# Antibody Fv variants against clostridial HPr

The target was HPr from Clostridia, the phosphocarrier protein of the bacterial sugar phosphotransferase system. The site was a largely helical surface bordered by loops and a strand.

Target sequence: MVKEKITVVNKSGIHMRPATELSKLAAGLSSDIKILSGGNEINPKSILILMSAGITKGTEIEVICEGETEEQDLKVLLEAIAGGLGEA

Starting Fv: VH: EVQLVQSGAEVKKPGSSVKVSCKASGGTSRGYARSWVRQAPGQGLEWMGGIDKILGIANYAQKFQGRVTITADESTSTAYMELSSLRSEDTAVYYCARASEVEGKPNELEWSWGQGTLVTVSS VL: NFMLTQPHSVSESPGKTVTISCTRSSGKFPTPQLYWYQQRPGSAPTTVIYRVDERPSGVPDRFSGSIDSSSNSASLTISGLKTEDEADYYCQSLDGSTNYKVFGGGTKLTVL

In silico complex, binder last:
Amino acid sequence: MVKEKITVVNKSGIHMRPATELSKLAAGLSSDIKILSGGNEINPKSILILMSAGITKGTEIEVICEGETEEQDLKVLLEAIAGGLGEA
Amino acid sequence: EVQLVQSGAEVKKPGSSVKVSCKASGGTSRGYARSWVRQAPGQGLEWMGGIDKILGIANYAQKFQGRVTITADESTSTAYMELSSLRSEDTAVYYCARASEVEGKPNELEWSWGQGTLVTVSS
Amino acid sequence: NFMLTQPHSVSESPGKTVTISCTRSSGKFPTPQLYWYQQRPGSAPTTVIYRVDERPSGVPDRFSGSIDSSSNSASLTISGLKTEDEADYYCQSLDGSTNYKVFGGGTKLTVL
């Protein structure tokens, strides 16, 4: 299991577009993936749950990956989140 | 304003299946998901499952896993819930609900509800 | 899984304030994933509170919501009670790990 904290940079937080990008990315990875936000566990493979999580700009989240490719999967997720999930 | 219109009431025999439709019309906001909730007579609300409109992925409450199938048809803006192996305790009003973003608040969701569909399971 | 517990019924007079509780059996309330629904007799539910304490457009500001983390409970508060507020009220939360939605048992509000 690997994990790392990261701050959401999206101006409107994790709304439909970044939620879609994150969910598509997470669904294509083989790790068991969880996000912690405000003490809440969030399944990133659900656009609905991501949008309902209330993750705003500047929210610190923790990304957790577990599996055979956990280190690579975490790196991919962190790079996508830091890059704004399809929003510049 | 979005309106959700569900198919009409049904009377079913034990062991059969029912398929309830839920069509969204009107409104200006995009819907992101459909959820199915039932309410037995005199009882509270019970979540059955839902479907993510964008990924087309359904998820189901463990109680209904294996008996419920939820699908969506984008071309008609219609979602469907099919419940198989019906029993008398499945007698309930079945509601669909639609998630959309709150106007002016892109990171917040609200739910609109259909009118409900009474399904009666009796011998 | 967890359960949400609500009182079966509450009653109060017009113009007064009522609070309906929703207690979570295990784990903490995920703050952004708490909804309150109103269901009048013979009608479908409608949302009166989303995201713990936010009101949809058209819901009066006499409806408010809160969470008390020390008791692991949420509250719906209705001030200036009106006879039209007589309804069943449900809290709903989300298990973010399984995508499972959980409803409270419902509370019948009587305005007398």

Initially, the Fv covered a hydrophobic patch formed by HPr Met16, Ile47, Leu48, Ile49 and Met51. Binder residues are marked VH or VL and numbered sequentially along each chain. All structures and binding effects here came from computation, not measurement. Each step mutated the incumbent, the best design up to that point.

## 1. VH P106Y and N107M

In CDR-H3, VH Pro106 and Asn107 both grazed HPr His15 and Met51. The double change seemed to hurt predicted binding, and the start remained the incumbent. No reliable pose emerged, leaving the cause unclear.

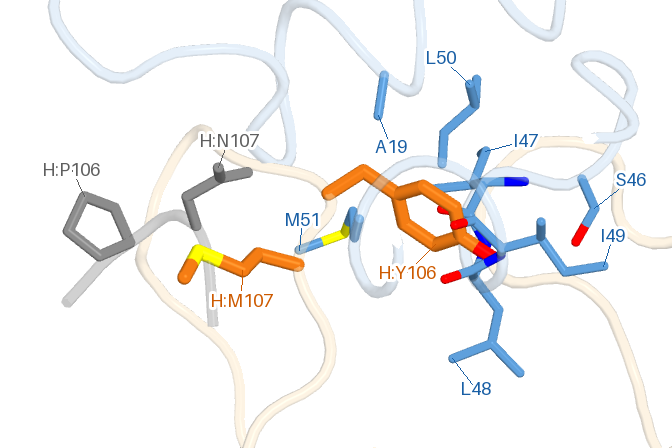
VH P106Y and N107M overlaid on the earlier pose near HPr Ile47 and Met51, with old side chains gray, new ones orange and target residues blue. Dashes in these pictures mark polar contacts in a single prediction; the description keeps to bonds found in a majority of the models.

## 2. VH Y32F and L109Q

VH Tyr32 (CDR-H1) lay against HPr Met16 and Met51, and VH Leu109 (CDR-H3) against HPr Leu48. For this variant, modelled binding strength shrank, and it was dropped. Its placement was uncertain, though a polar glutamine may have suited the hydrophobic patch poorly.

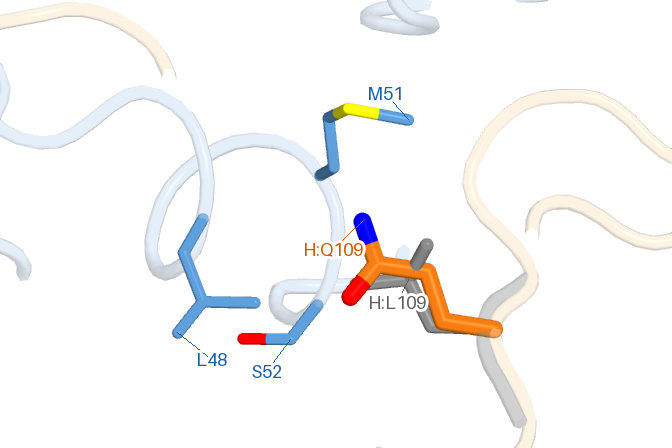
VH L109Q overlaid on the earlier pose near HPr Leu48, Met51 and Ser52.

## 3. VH N107G and VL G96F

VH Asn107 skimmed the HPr loop around His15, while VL Gly96 (CDR-L3) made a backbone-to-backbone hydrogen bond with HPr Asn43. The computed call was favorable, and the variant became the incumbent.

VL Phe96 traded that bond for packing against HPr Asn40, Ile49, Ser52 and Ala53. VH Gly107 made little contact, but VH Glu101 gained a hydrogen bond to the HPr Met16 backbone, and VH Pro106 met HPr Ser12. Burial of the ring, a better-seated CDR-H3, or both could have helped.

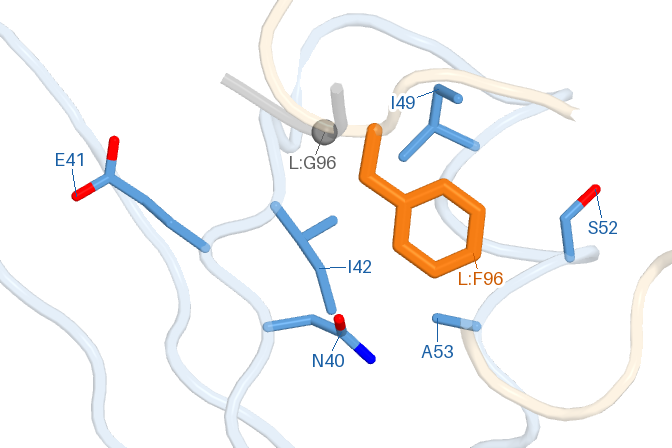
VL G96F among HPr Asn40, Ile49, Ser52 and Ala53.

## 4. VH G107S and VL T31F

VH Gly107 brushed HPr His15 and Met51, and VL Thr31 (CDR-L1) brushed HPr Ser52 and Ala53. The pair made predicted binding weaker, so the incumbent stood. VH Ser107 rested on HPr His15, and the VL Phe31 backbone hydrogen-bonded to HPr Asn40. These added contacts did not explain the loss.

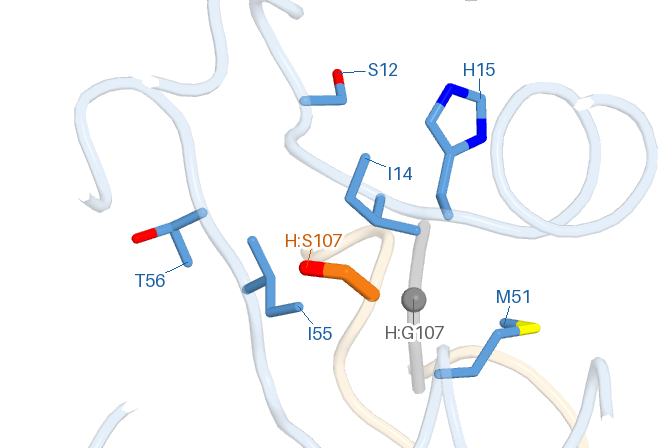
VH G107S near HPr His15 and Met51.

## 5. VH Y32V

In the incumbent, VH Tyr32 leaned on HPr Met16. The change seemed to help predicted binding greatly and was carried forward.

VH Val32 touched both HPr Met16 and Ile47. VH Ala33 reached HPr Leu48, and VH Asp52 hydrogen-bonded to HPr Ser46 and the Ile47 backbone. Replacing the bulky ring with a compact hydrophobe probably let CDR-H1 and CDR-H2 settle closer to the patch.

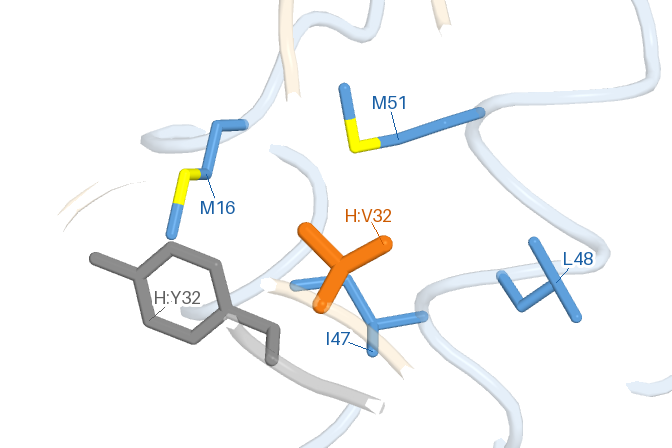
VH Y32V beside HPr Met16, Ile47, Leu48 and Met51.

## 6. VH K53P and VL P30N

VH Lys53 (CDR-H2) had no lasting target contact, and VL Pro30 (CDR-L1) only just reached HPr Asn40. Modelled binding strength persisted at about the same level, and the incumbent stayed.

VL Asn30 hydrogen-bonded to HPr Asn40, while VH Pro53 remained unengaged. Some packing appeared elsewhere, but VH Asp52 lost its bond to HPr Ser46, and VH Ile54 left HPr Thr20 and Lys24. Disturbance of CDR-H2 may have cancelled the gains.

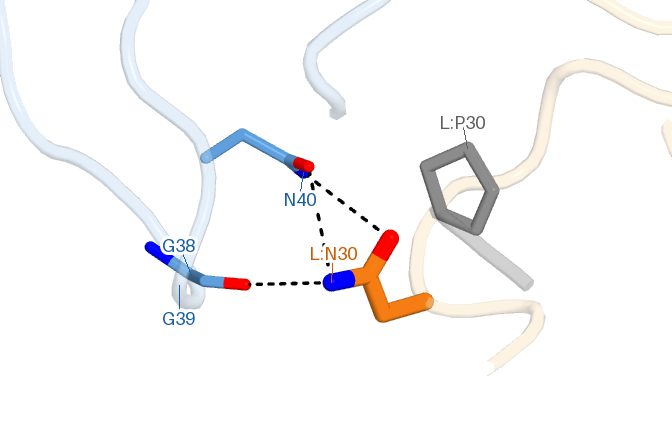
VL P30N near HPr Gly38 and Asn40.

## 7. VH V32L and E101K

VH Val32 contacted HPr Met16 and Ile47. VH Glu101 (CDR-H3) lay against HPr Met16 and Met51 and hydrogen-bonded to the Met16 backbone. The computed call was strongly unfavorable, and neither mutation was kept.

No trustworthy pose was obtained. Lysine's side chain cannot accept a hydrogen bond from a backbone amide, and leucine may have crowded the patch, but the effects were not separated.

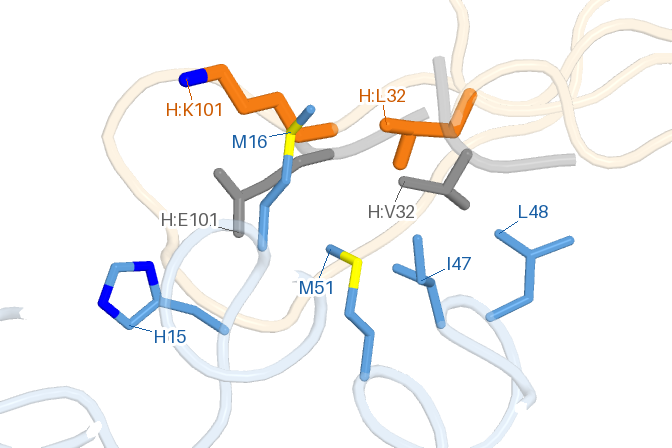
VH V32L and E101K near HPr Met16, Ile47 and Met51.

## 8. VH P106G

VH Pro106 sat against HPr Ser12 and His15. The mutation made predicted binding weaker and was discarded. Glycine only skimmed those residues, suggesting that the proline ring had supplied useful packing, loop rigidity or both.

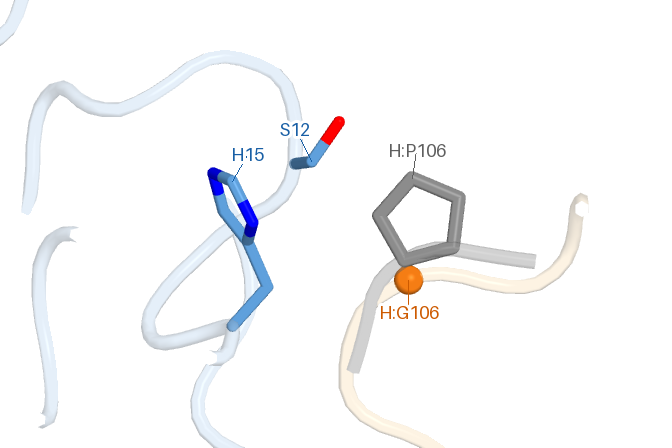
VH P106G beside HPr Ser12 and His15.

## 9. VH I57W

VH Ile57 (CDR-H2) grazed HPr Lys45. The change seemed to do little to predicted binding and was not adopted. Tryptophan merely brushed HPr Asn43, so the position was probably too peripheral to bury a larger side chain.

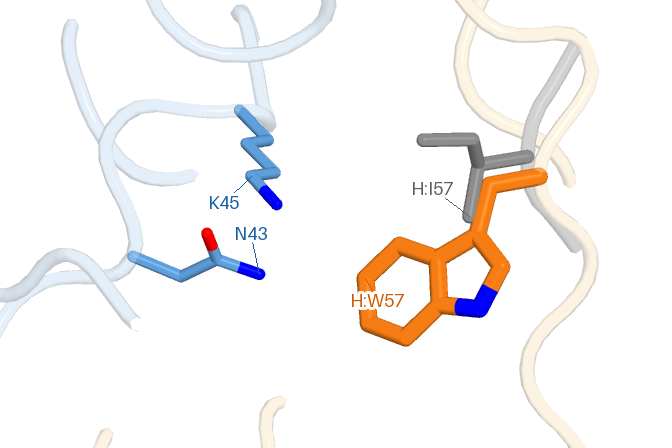
VH I57W near HPr Asn43 and Lys45.

## 10. VH P106N and W111Y

VH Pro106 contacted HPr Ser12 and His15, and VH Trp111 (CDR-H3) covered HPr Leu48. For this variant, expected binding strength shrank, and the incumbent held.

VH Asn106 kept the packing and added a hydrogen bond to HPr Ser12, but VH Tyr111 scarcely reached HPr Leu48. A looser loop or reduced hydrophobic cover may have outweighed the new bond.

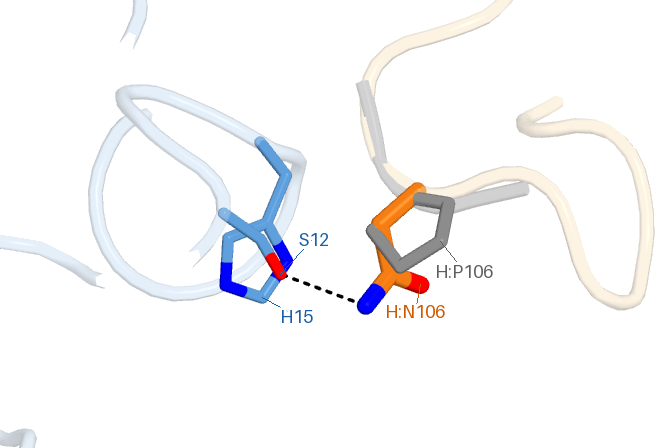
VH P106N beside HPr Ser12 and His15.

## 11. VH W111M and VL Q33T

VH Trp111 rested on HPr Leu48, while VL Gln33 (CDR-L1) touched HPr Ser52 and hydrogen-bonded to its backbone. The computed call was neutral, leaving the incumbent in place. VH Met111 had no stable contact, and VL Thr33 kept only the packing, so neither lost interaction appeared essential.

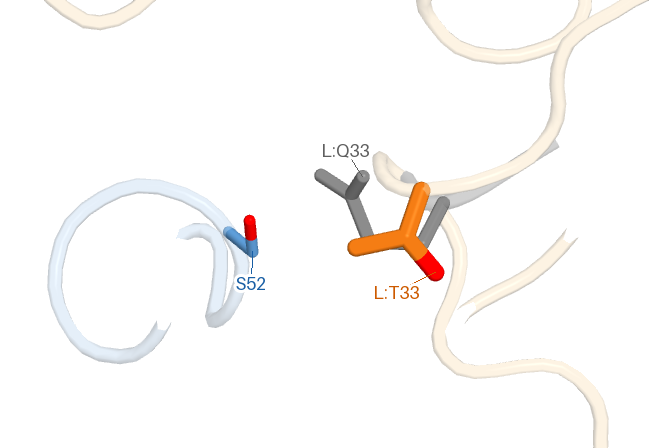
VL Q33T beside HPr Ser52.

## 12. VL P30N and Q33S

VL Pro30 grazed HPr Asn40, and VL Gln33 still hydrogen-bonded to the HPr Ser52 backbone. The pair made predicted binding stronger, giving a new incumbent.

VL Asn30 hydrogen-bonded to HPr Asn40 and the Gly38 backbone, while VL Ser33 largely withdrew from HPr Ser52. VL Thr31 settled on HPr Ala53, and VH Leu55 on HPr Lys24. The amide probably suited this polar edge, but given the neutral result in step 6, any benefit seemed to depend on the accompanying mutation.

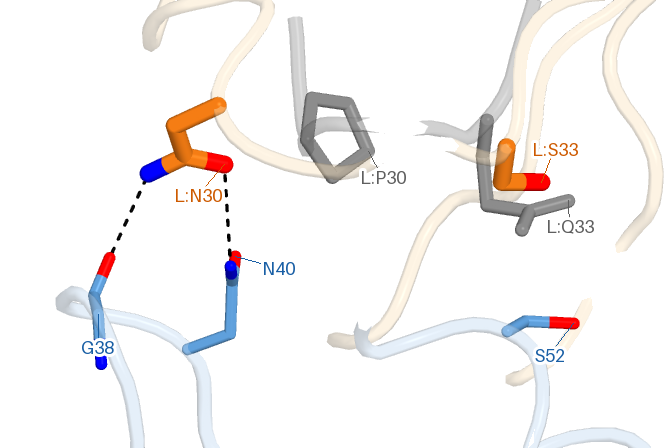
VL P30N and Q33S with HPr Gly38, Asn40 and Ser52.

## 13. VH L55F

VH Leu55 (CDR-H2) nestled among HPr Ser23, Lys24, Ala27 and Lys45. The change seemed to do nothing appreciable to modelled binding and was left out. Phenylalanine retained only HPr Ala27, perhaps offset by a new hydrogen bond from VH Asp52 to the HPr Leu48 backbone.

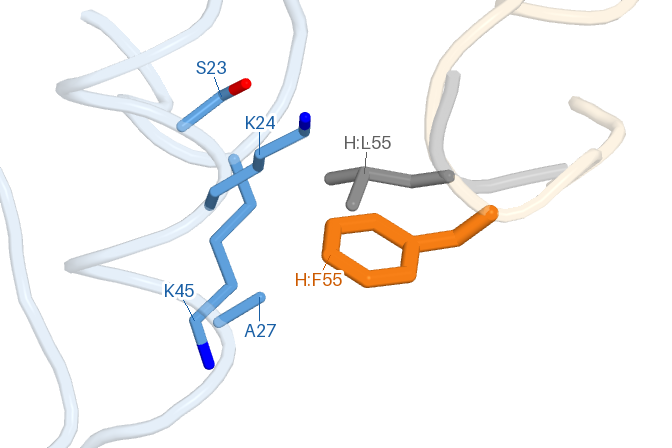
VH L55F near HPr Ser23, Lys24, Ala27 and Lys45.

## 14. VH V32I and G107A

VH Val32 lay against HPr Met16 and Ile47, and VH Gly107 skimmed HPr His15 and Met51. Predicted binding strength shrank sharply, and the incumbent remained.

VH Ile32 additionally reached HPr Leu48, and VH Ala107 pressed on HPr His15. The contacts alone did not explain the drop, although even one extra carbon at either position may have overfilled a tight fit.

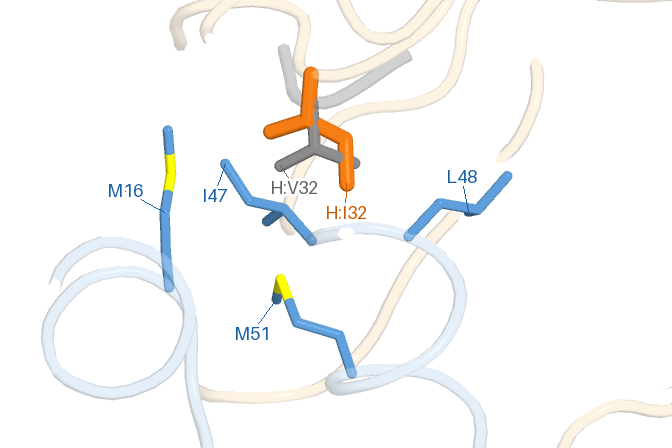
VH V32I among HPr Met16, Ile47, Leu48 and Met51.

## 15. VH G107H and VL N99D

VH Gly107 lightly touched HPr His15 and Met51, and VL Asn99 (CDR-L3) rested on HPr Ile49. The computed call was strongly unfavorable, and the variant was dropped.

VH His107 hydrogen-bonded to the HPr Ser12 backbone and contacted HPr Gly13 and Ile14, but CDR-L1 lost its hold on HPr Gly38 and Ala53. VL Asp99 stayed on HPr Ile49. Histidine's bulk may have shifted the Fv, or a charge against the hydrophobic patch may have been costly.

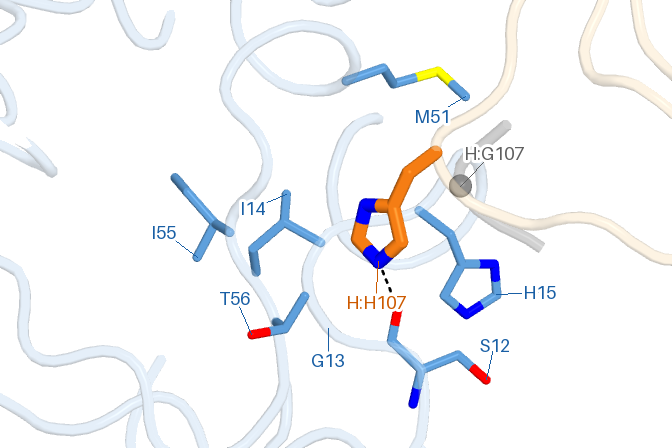
VH G107H near HPr Ser12, Gly13, Ile14 and His15.

## The final design and what HPr favored

The best design came from step 12 and carried VH Y32V and N107G with VL P30N, Q33S and G96F. It was predicted to bind far better than the start, with a confidently modelled interface.

Final Fv: VH: EVQLVQSGAEVKKPGSSVKVSCKASGGTSRGVARSWVRQAPGQGLEWMGGIDKILGIANYAQKFQGRVTITADESTSTAYMELSSLRSEDTAVYYCARASEVEGKPGELEWSWGQGTLVTVSS VL: NFMLTQPHSVSESPGKTVTISCTRSSGKFNTPSLYWYQQRPGSAPTTVIYRVDERPSGVPDRFSGSIDSSSNSASLTISGLKTEDEADYYCQSLDFSTNYKVFGGGTKLTVL

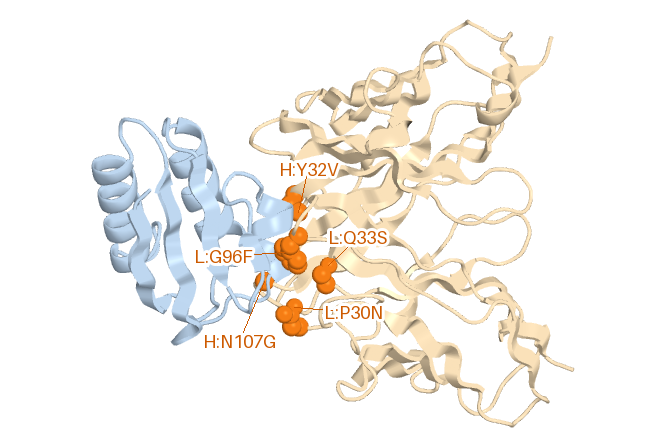
The final complex, with HPr pale blue, the Fv pale orange and side chains differing from the start as orange spheres.

The predictions favored close-fitting cover of the hydrophobic patch: a compact valine at VH 32 against HPr Met16 and Ile47, and a phenylalanine at VL 96 over HPr Ile49 and Ala53. Around the patch, they favored hydrogen-bonding side chains at VH Asp52, VH Glu101 and VL Asn30, with VH Pro106 and Gly107 beside the HPr His15 loop. Of the retained mutations, only VH Y32V was tested alone. VH 55 and 57 tolerated aromatic replacements without gain.

The predictions argued against replacing VH Pro106 and, on evidence from paired mutations only, against enlarging VH Val32 or Gly107, reversing the charge of VH Glu101, or adding polarity or charge at VH 109 and VL 99.